Client: The target is the transcription regulator PadR N-terminal domain-containing protein from Micrococcaceae.

Target sequence: MEHSKVLQQIKRSMLPAVLLNLLTEEPAHGYSMLNKLEELDVPGVKSGTLYPLLRTMEQSGDIVSDWQITERGPARKIFKITAQGRQSLESINSWLRQFT

Starting binder: MSALEKFVEALMKKYGKEPGGKPSKKSLEDFKKDMFKFGVDEEHKEMLEELIKAINEGDVEKAKEYFEIIAEDYNEEVLEKLYEKIKNQ

Consultant: All structures here are computed, and each outcome comes from comparing predicted interfaces, not from measurement.

Client: Does the variant with binder Glu43 to Arg and His44 to Asn outperform the starting design?

Consultant: No, it is predicted to underperform, so the start remains the incumbent, our best design so far. Glu43 hydrogen-bonds to target Ser32 and forms a salt bridge with target Arg76, while His44 rests against target Tyr31. The variant cannot be placed reliably. An arginine facing another arginine may be repelled, though either replacement could contribute.

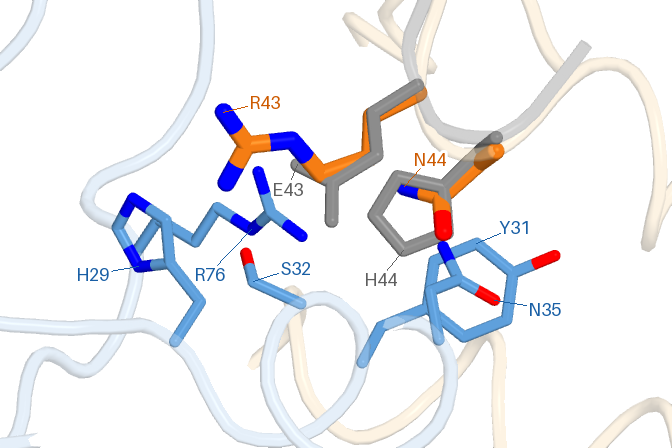
Glu43 to Arg and His44 to Asn are overlaid on the earlier pose, with old side chains gray, new ones orange, and target residues, including Tyr31, Ser32 and Arg76, blue. In every panel, a dashed line is a polar contact in that particular model; the text goes by what most predictions agree on, which may be fewer bonds.

Client: Glu43 to Asp with Ile69 to Leu: good idea or bad idea for binding?

Consultant: Bad idea; predicted binding drops, and the incumbent stays. Aspartate keeps the charge but may be too short to reach target Ser32 and Arg76. Leucine reshapes a side chain that fits against target Tyr31, Leu34 and Ser47. With no dependable pose and two replacements, the cause remains open.

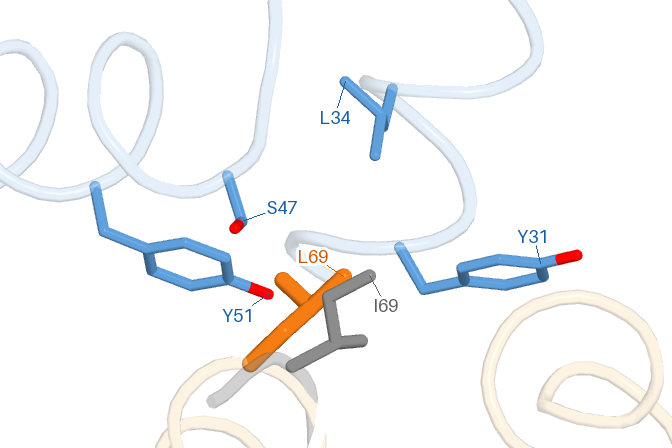
Ile69 to Leu is shown with target Tyr31, Leu34, Ser47 and Tyr51.

Client: Does the Val78 to Glu variant bind more tightly than the incumbent?

Consultant: Yes, far more tightly in the prediction, and it becomes the incumbent. Valine touches only Pro74 of the target. Glutamate keeps that contact, extends to target Ala75 and hydrogen-bonds to its backbone. Elsewhere, the backbone of binder Phe36 gains a hydrogen bond to target Arg72, and binder Leu82 settles against target Pro74. The longer, polar side chain seems to help seat this target loop.

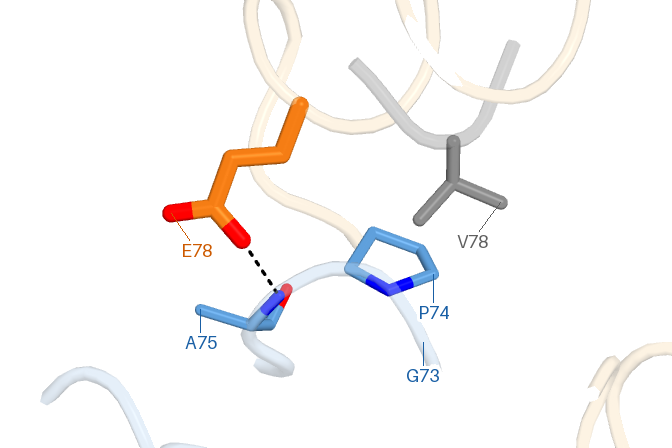
Val78 to Glu is shown beside target Gly73, Pro74 and Ala75, with the old binder overlaid on the new pose.

Client: Do Phe38 to Glu and Asp73 to Trp disrupt association with the target?

Consultant: Yes, modelled association is severely disrupted, and neither is kept. Phe38 only grazes target Arg72, but Asp73 hydrogen-bonds to target Tyr51 and the backbone of target Tyr31, and pairs backbone to backbone with target Lys77. No trustworthy pose emerges. A bulky indole probably suits that polar site poorly, although this pair does not isolate it.

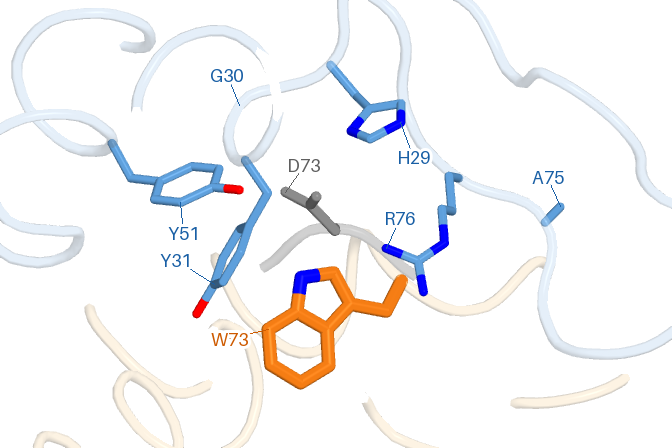
Asp73 to Trp is shown among target Gly30, Tyr31, Tyr51 and Arg76.

Client: Does Asp73 to Leu alone weaken binding?

Consultant: Yes, predicted binding weakens greatly, so aspartate stays. The variant has no well-defined placement. Leucine is much nearer aspartate's size than tryptophan is, but its side chain cannot accept hydrogen bonds, which suggests that the site between target Tyr31 and Tyr51 needs the carboxylate's chemistry.

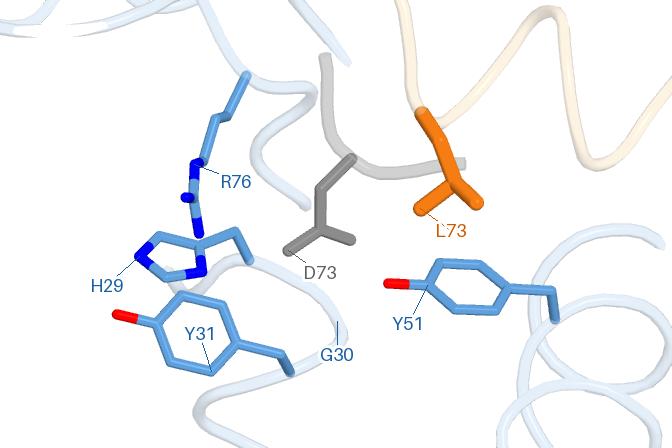
Asp73 to Leu is shown with target His29, Gly30, Tyr31, Tyr51 and Arg76.

Client: Is it fair to say that Met47 to Leu with Glu78 to Gln outperforms the incumbent?

Consultant: No, it is predicted to underperform by a wide margin and is set aside. Met47 lies against target Tyr31, where branched leucine may fit less readily. Glutamine keeps the length of Glu78 but removes its charge beside the backbone of target Ala75. The pose is too uncertain to tell which matters.

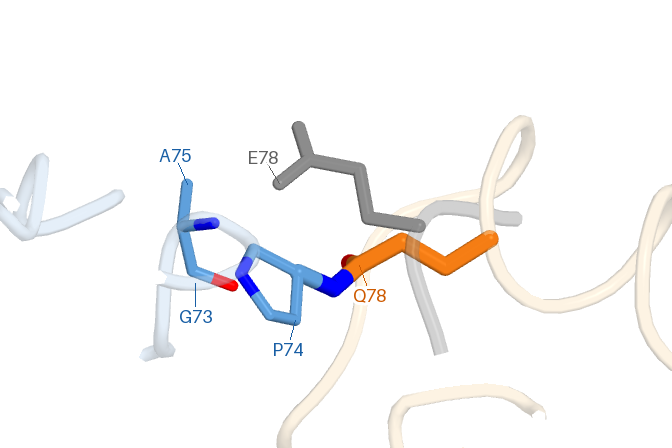
Glu78 to Gln is shown beside target Gly73, Pro74 and Ala75.

Client: Phe36 to Glu with His44 to Met: good or bad for binding?

Consultant: Good; predicted affinity rises, and both join Glu78 in the new incumbent. His44, in the binder's third helix, has no stable contact in the previous incumbent, whereas methionine reaches target Pro74. Position 36 bonds to target Arg72 through its backbone either way, and binder Gly39 gains a backbone hydrogen bond with target Gly73. Nonpolar packing on the proline ring is a plausible benefit, but neither replacement can take sole credit.

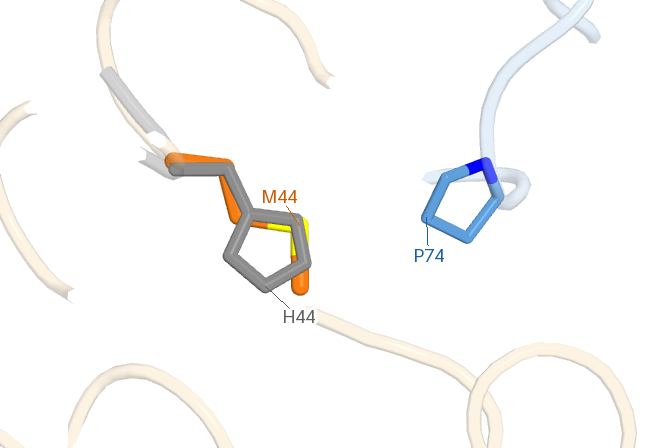
His44 to Met is shown with target Pro74.

Client: Does the Ile69 to Val variant bind more tightly?

Consultant: No, it is expected to bind about as tightly, so isoleucine stays. From the fourth helix, Ile69 contacts target Tyr31 and Leu34. Valine, one carbon smaller, keeps only the tyrosine, so the leucine contact appears dispensable.

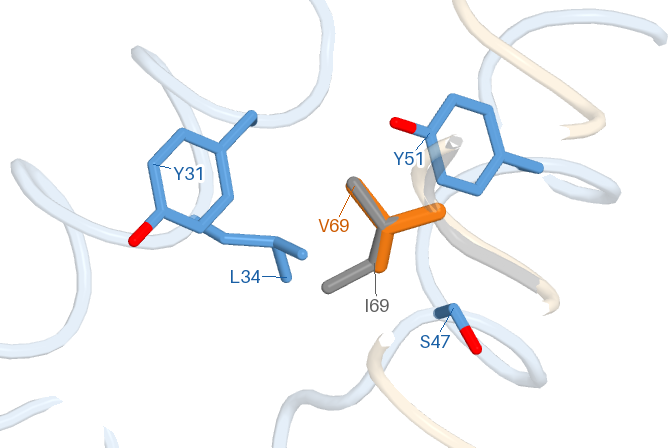
Ile69 to Val is shown with target Tyr31, Leu34, Ser47 and Tyr51.

Client: Does Glu50 to Lys disrupt association?

Consultant: No, computed association is essentially unaffected, and the incumbent stands. Glu50, in the third helix, has no lasting target contact, and lysine merely brushes target Tyr31. Binder Lys37 loses its backbone bond to target Arg72, and binder Glu43 its packing against target Arg76, without evident cost.

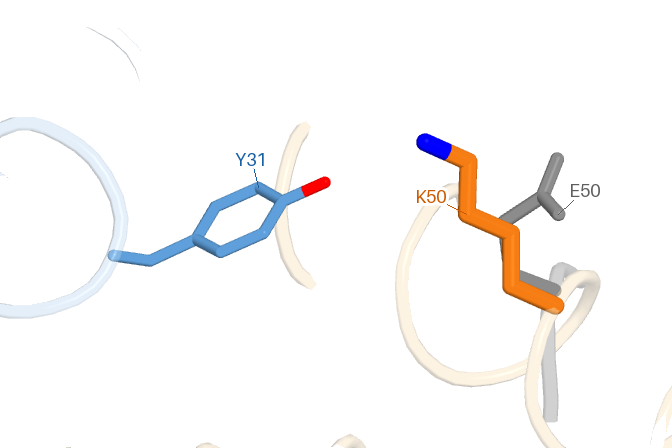
Glu50 to Lys is shown near target Tyr31.

Client: Does Glu36 to Gln weaken binding?

Consultant: No, predicted binding looks unaffected, and Glu36 is retained. Its backbone hydrogen bond to target Arg72 gives way to a glancing contact. Neither that bond nor the negative charge seems essential at this second-helix position.

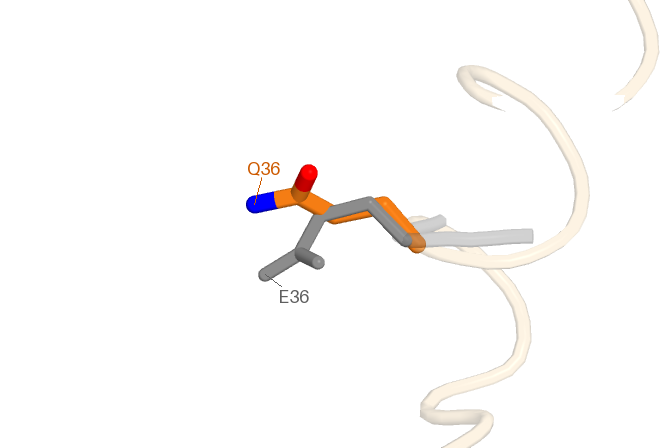
Glu36 to Gln is shown with no target residue close enough to draw.

Client: Would you say binder Glu72 to Val outperforms the incumbent?

Consultant: No, it underperforms in the prediction and is dropped. Glu72, in the fourth helix, leans on target Tyr51 and forms a salt bridge with target Arg55. Valine still touches the tyrosine but loses the bridge, and binder Lys37 loses its bond to target Arg72. A short side chain that branches near the backbone may offer too little in return.

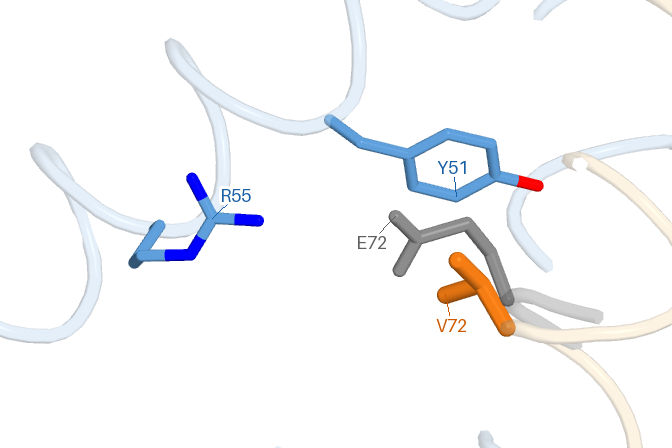
Glu72 to Val is shown with target Tyr51 and Arg55.

Client: Asp41 to Tyr with Glu78 to Val: good idea or bad?

Consultant: Bad idea; modelled binding falls sharply, and neither carries forward. Asp41, in a binder loop, trades its salt bridge with target Arg76 for tyrosine packing on target Gly73 and Pro74. Valine keeps target Pro74 but loses Ala75. The backbone bonds from binder Glu36, Lys37 and Gly39 to that target loop also vanish. Undoing the earlier gain at position 78 probably contributes, leaving the tyrosine's share unclear.

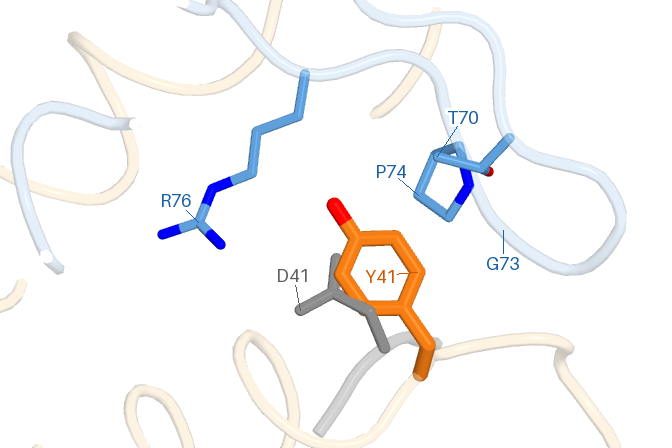
Asp41 to Tyr is shown with target Thr70, Gly73, Pro74 and Arg76.

Client: Does the variant with Glu36 to Ile and Glu72 to Leu bind more tightly?

Consultant: No, about as tightly by prediction, so the incumbent holds. Isoleucine preserves the backbone bond to target Arg72, while binder Gly39 loses its bond to target Gly73. Leucine, like valine, contacts target Tyr51 without bridging to target Arg55, so that bridge appears replaceable. Leucine's longer reach or greater liking for helices may compensate, though Ile36 could also play a part.

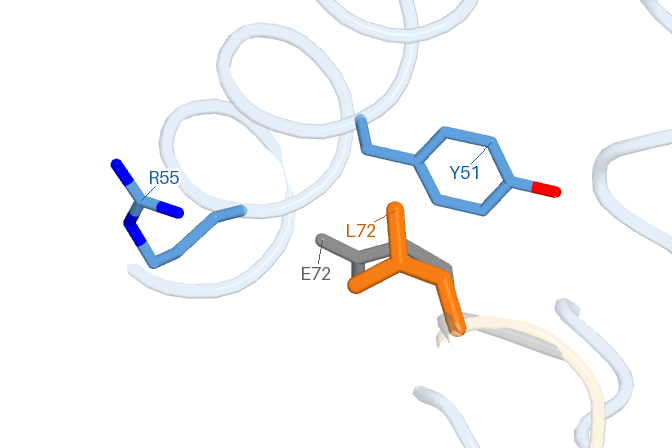
Glu72 to Leu is shown with target Tyr51 and Arg55.

Client: Do Tyr74 to Arg and Lys85 to Asp disrupt association?

Consultant: Yes, predicted association suffers badly, and both are left behind. Binder Tyr74, in a loop, lies against target Pro74 and Arg76 and hydrogen-bonds to the latter. Arginine bonds to the proline's backbone but puts positive charge beside target Arg76, a likely penalty. Position 85 loses its faint contact with target Arg72, and binder Glu78 slips off target Ala75.

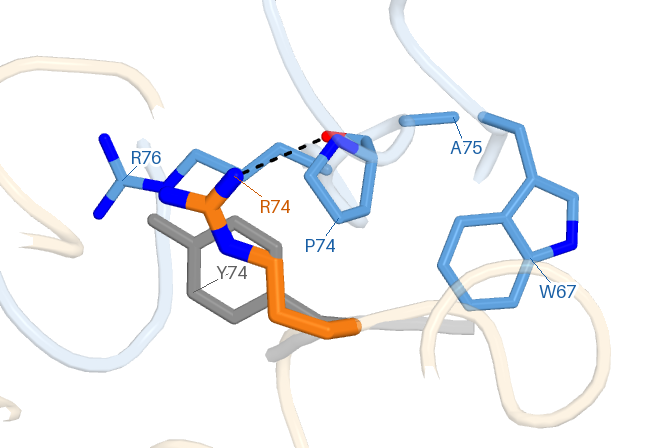
Tyr74 to Arg is shown with target Trp67, Pro74, Ala75 and Arg76.

Client: Does Asp73 to Leu weaken binding now that the incumbent carries Glu36 and Met44?

Consultant: Yes, the computed loss is again large, and Asp73 remains. Here aspartate adds a salt bridge with target Arg76 to its hydrogen bonds with target Tyr31, Tyr51 and Lys77. Leucine again yields no reliable pose, strengthening the case for a carboxylate at this position.

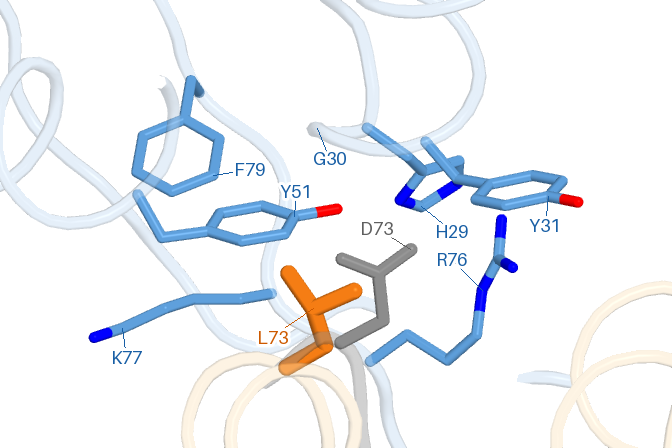
Asp73 to Leu is shown among target Tyr31, Tyr51, Arg76 and Lys77.

Client: Does Tyr74 to Arg outperform the incumbent when paired with Leu82 to Tyr?

Consultant: No, it is predicted to fall far short, so nothing changes. Arginine again sits against the like charge of target Arg76. Leu82 packs against target Pro74, which tyrosine hardly meets. Binder Glu36 and Lys37 lose their bonds to target Arg72, and binder Glu43 its bond to target Ser32. Repulsion fits both Arg74 variants, but neither tests it alone.

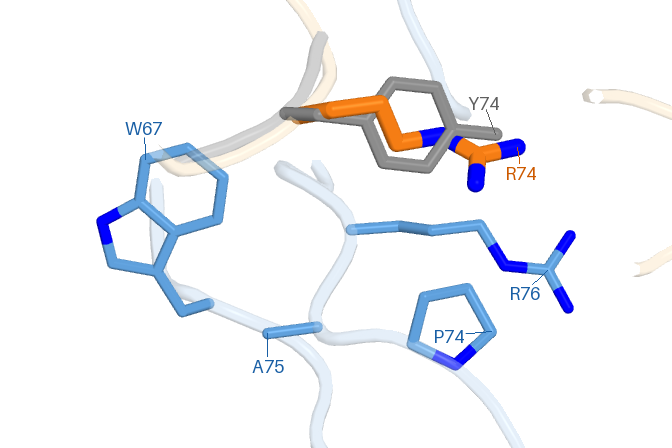
Tyr74 to Arg is shown beside target Trp67, Pro74, Ala75 and Arg76.

Client: Glu36 to Asn: good or bad for binding?

Consultant: Neither, really. Predicted binding holds steady, and Glu36 stays. As with glutamine, the backbone bond to target Arg72 fades to a light touch, again suggesting a tolerant position.

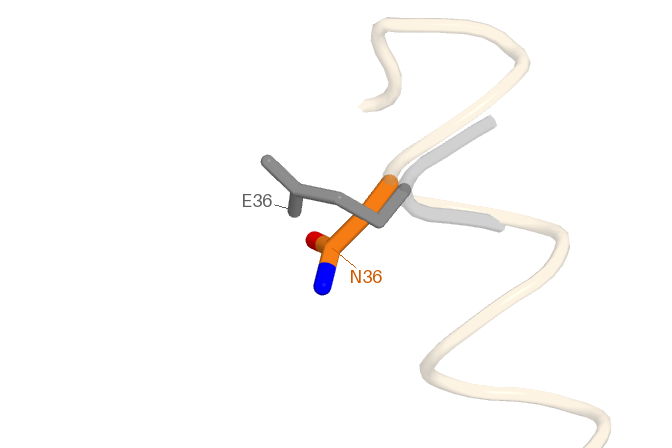
Glu36 to Asn is shown with no target residue within drawing range.

Client: Does the Phe38 to Val variant bind more tightly?

Consultant: No, just about as tightly in the model, and it is not adopted. Phe38 skims target Arg72 and Gly73, whereas valine makes no consistent contact. Binder Glu36 gains a salt bridge with target Arg72, while binder Lys37 loses its bond there and binder Glu78 leaves target Ala75. These shifts may be minor or may cancel.

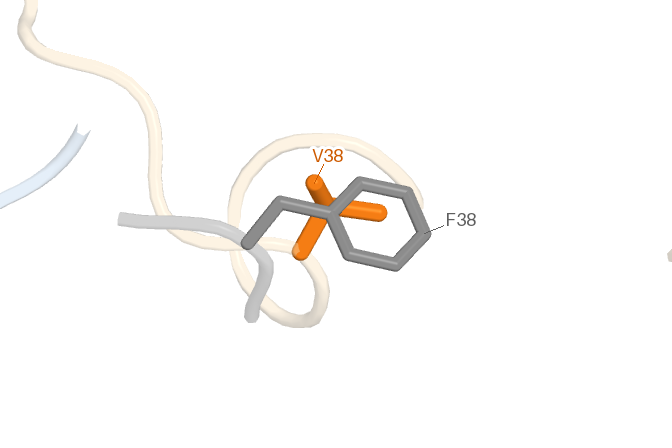
Phe38 to Val is shown with no target residue near enough to include.

Client: Does Glu43 to Arg by itself weaken binding?

Consultant: Yes, it is predicted to, so glutamate stays. Arginine still lies against target Tyr31 and Arg76, but loses the hydrogen bond to target Ser32 and the salt bridge to target Arg76. Binder Asp41 also loses its bridge to that arginine, and binder Lys37 its bond to target Arg72. Packing apparently cannot make up for the reversed charge.

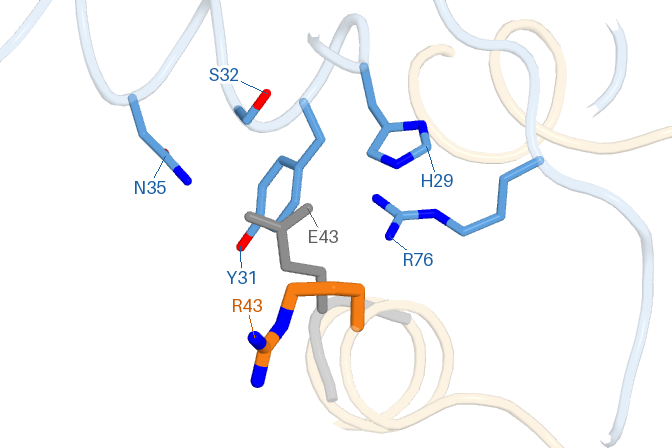
Glu43 to Arg is shown with target Tyr31, Ser32, Asn35 and Arg76.

Client: Which design is best overall?

Consultant: The incumbent carrying Phe36 to Glu, His44 to Met and Val78 to Glu. It is predicted to bind far better than the start, and its interface is modelled with confidence.

Final binder: MSALEKFVEALMKKYGKEPGGKPSKKSLEDFKKDMEKFGVDEEMKEMLEELIKAINEGDVEKAKEYFEIIAEDYNEEELEKLYEKIKNQ

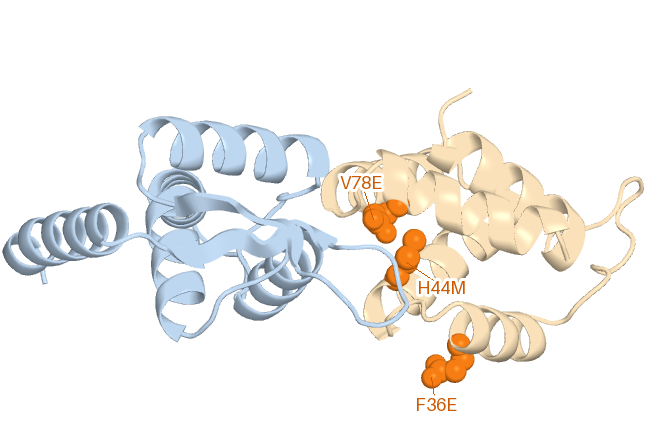
The whole final complex is shown with the target pale blue, the binder pale orange, and side chains that differ from the start as orange spheres.

Client: What does this target want from a binder?

Consultant: The predictions favor acidic side chains around target Arg76. Binder Asp73 has the strongest support, since it also bonds to target Tyr31, Tyr51 and Lys77. Binder Glu43 follows, while Asp41 is tested only in a pair. Along the target loop from Arg72 to Ala75, they favor glutamate at binder position 78 and, less certainly, an aromatic Tyr74 with nonpolar Met44 and Leu82 around target Pro74.

Binder positions 36, 38 and 50 tolerate the replacements that leave the key contacts intact, and position 69 accepts isoleucine or valine against target Tyr31. Binder position 72 prefers glutamate to valine, though leucine is tolerated alongside Ile36. The predictions argue against hydrophobic replacements for binder Asp73, a return to valine at position 78, and positive charge next to target Arg76.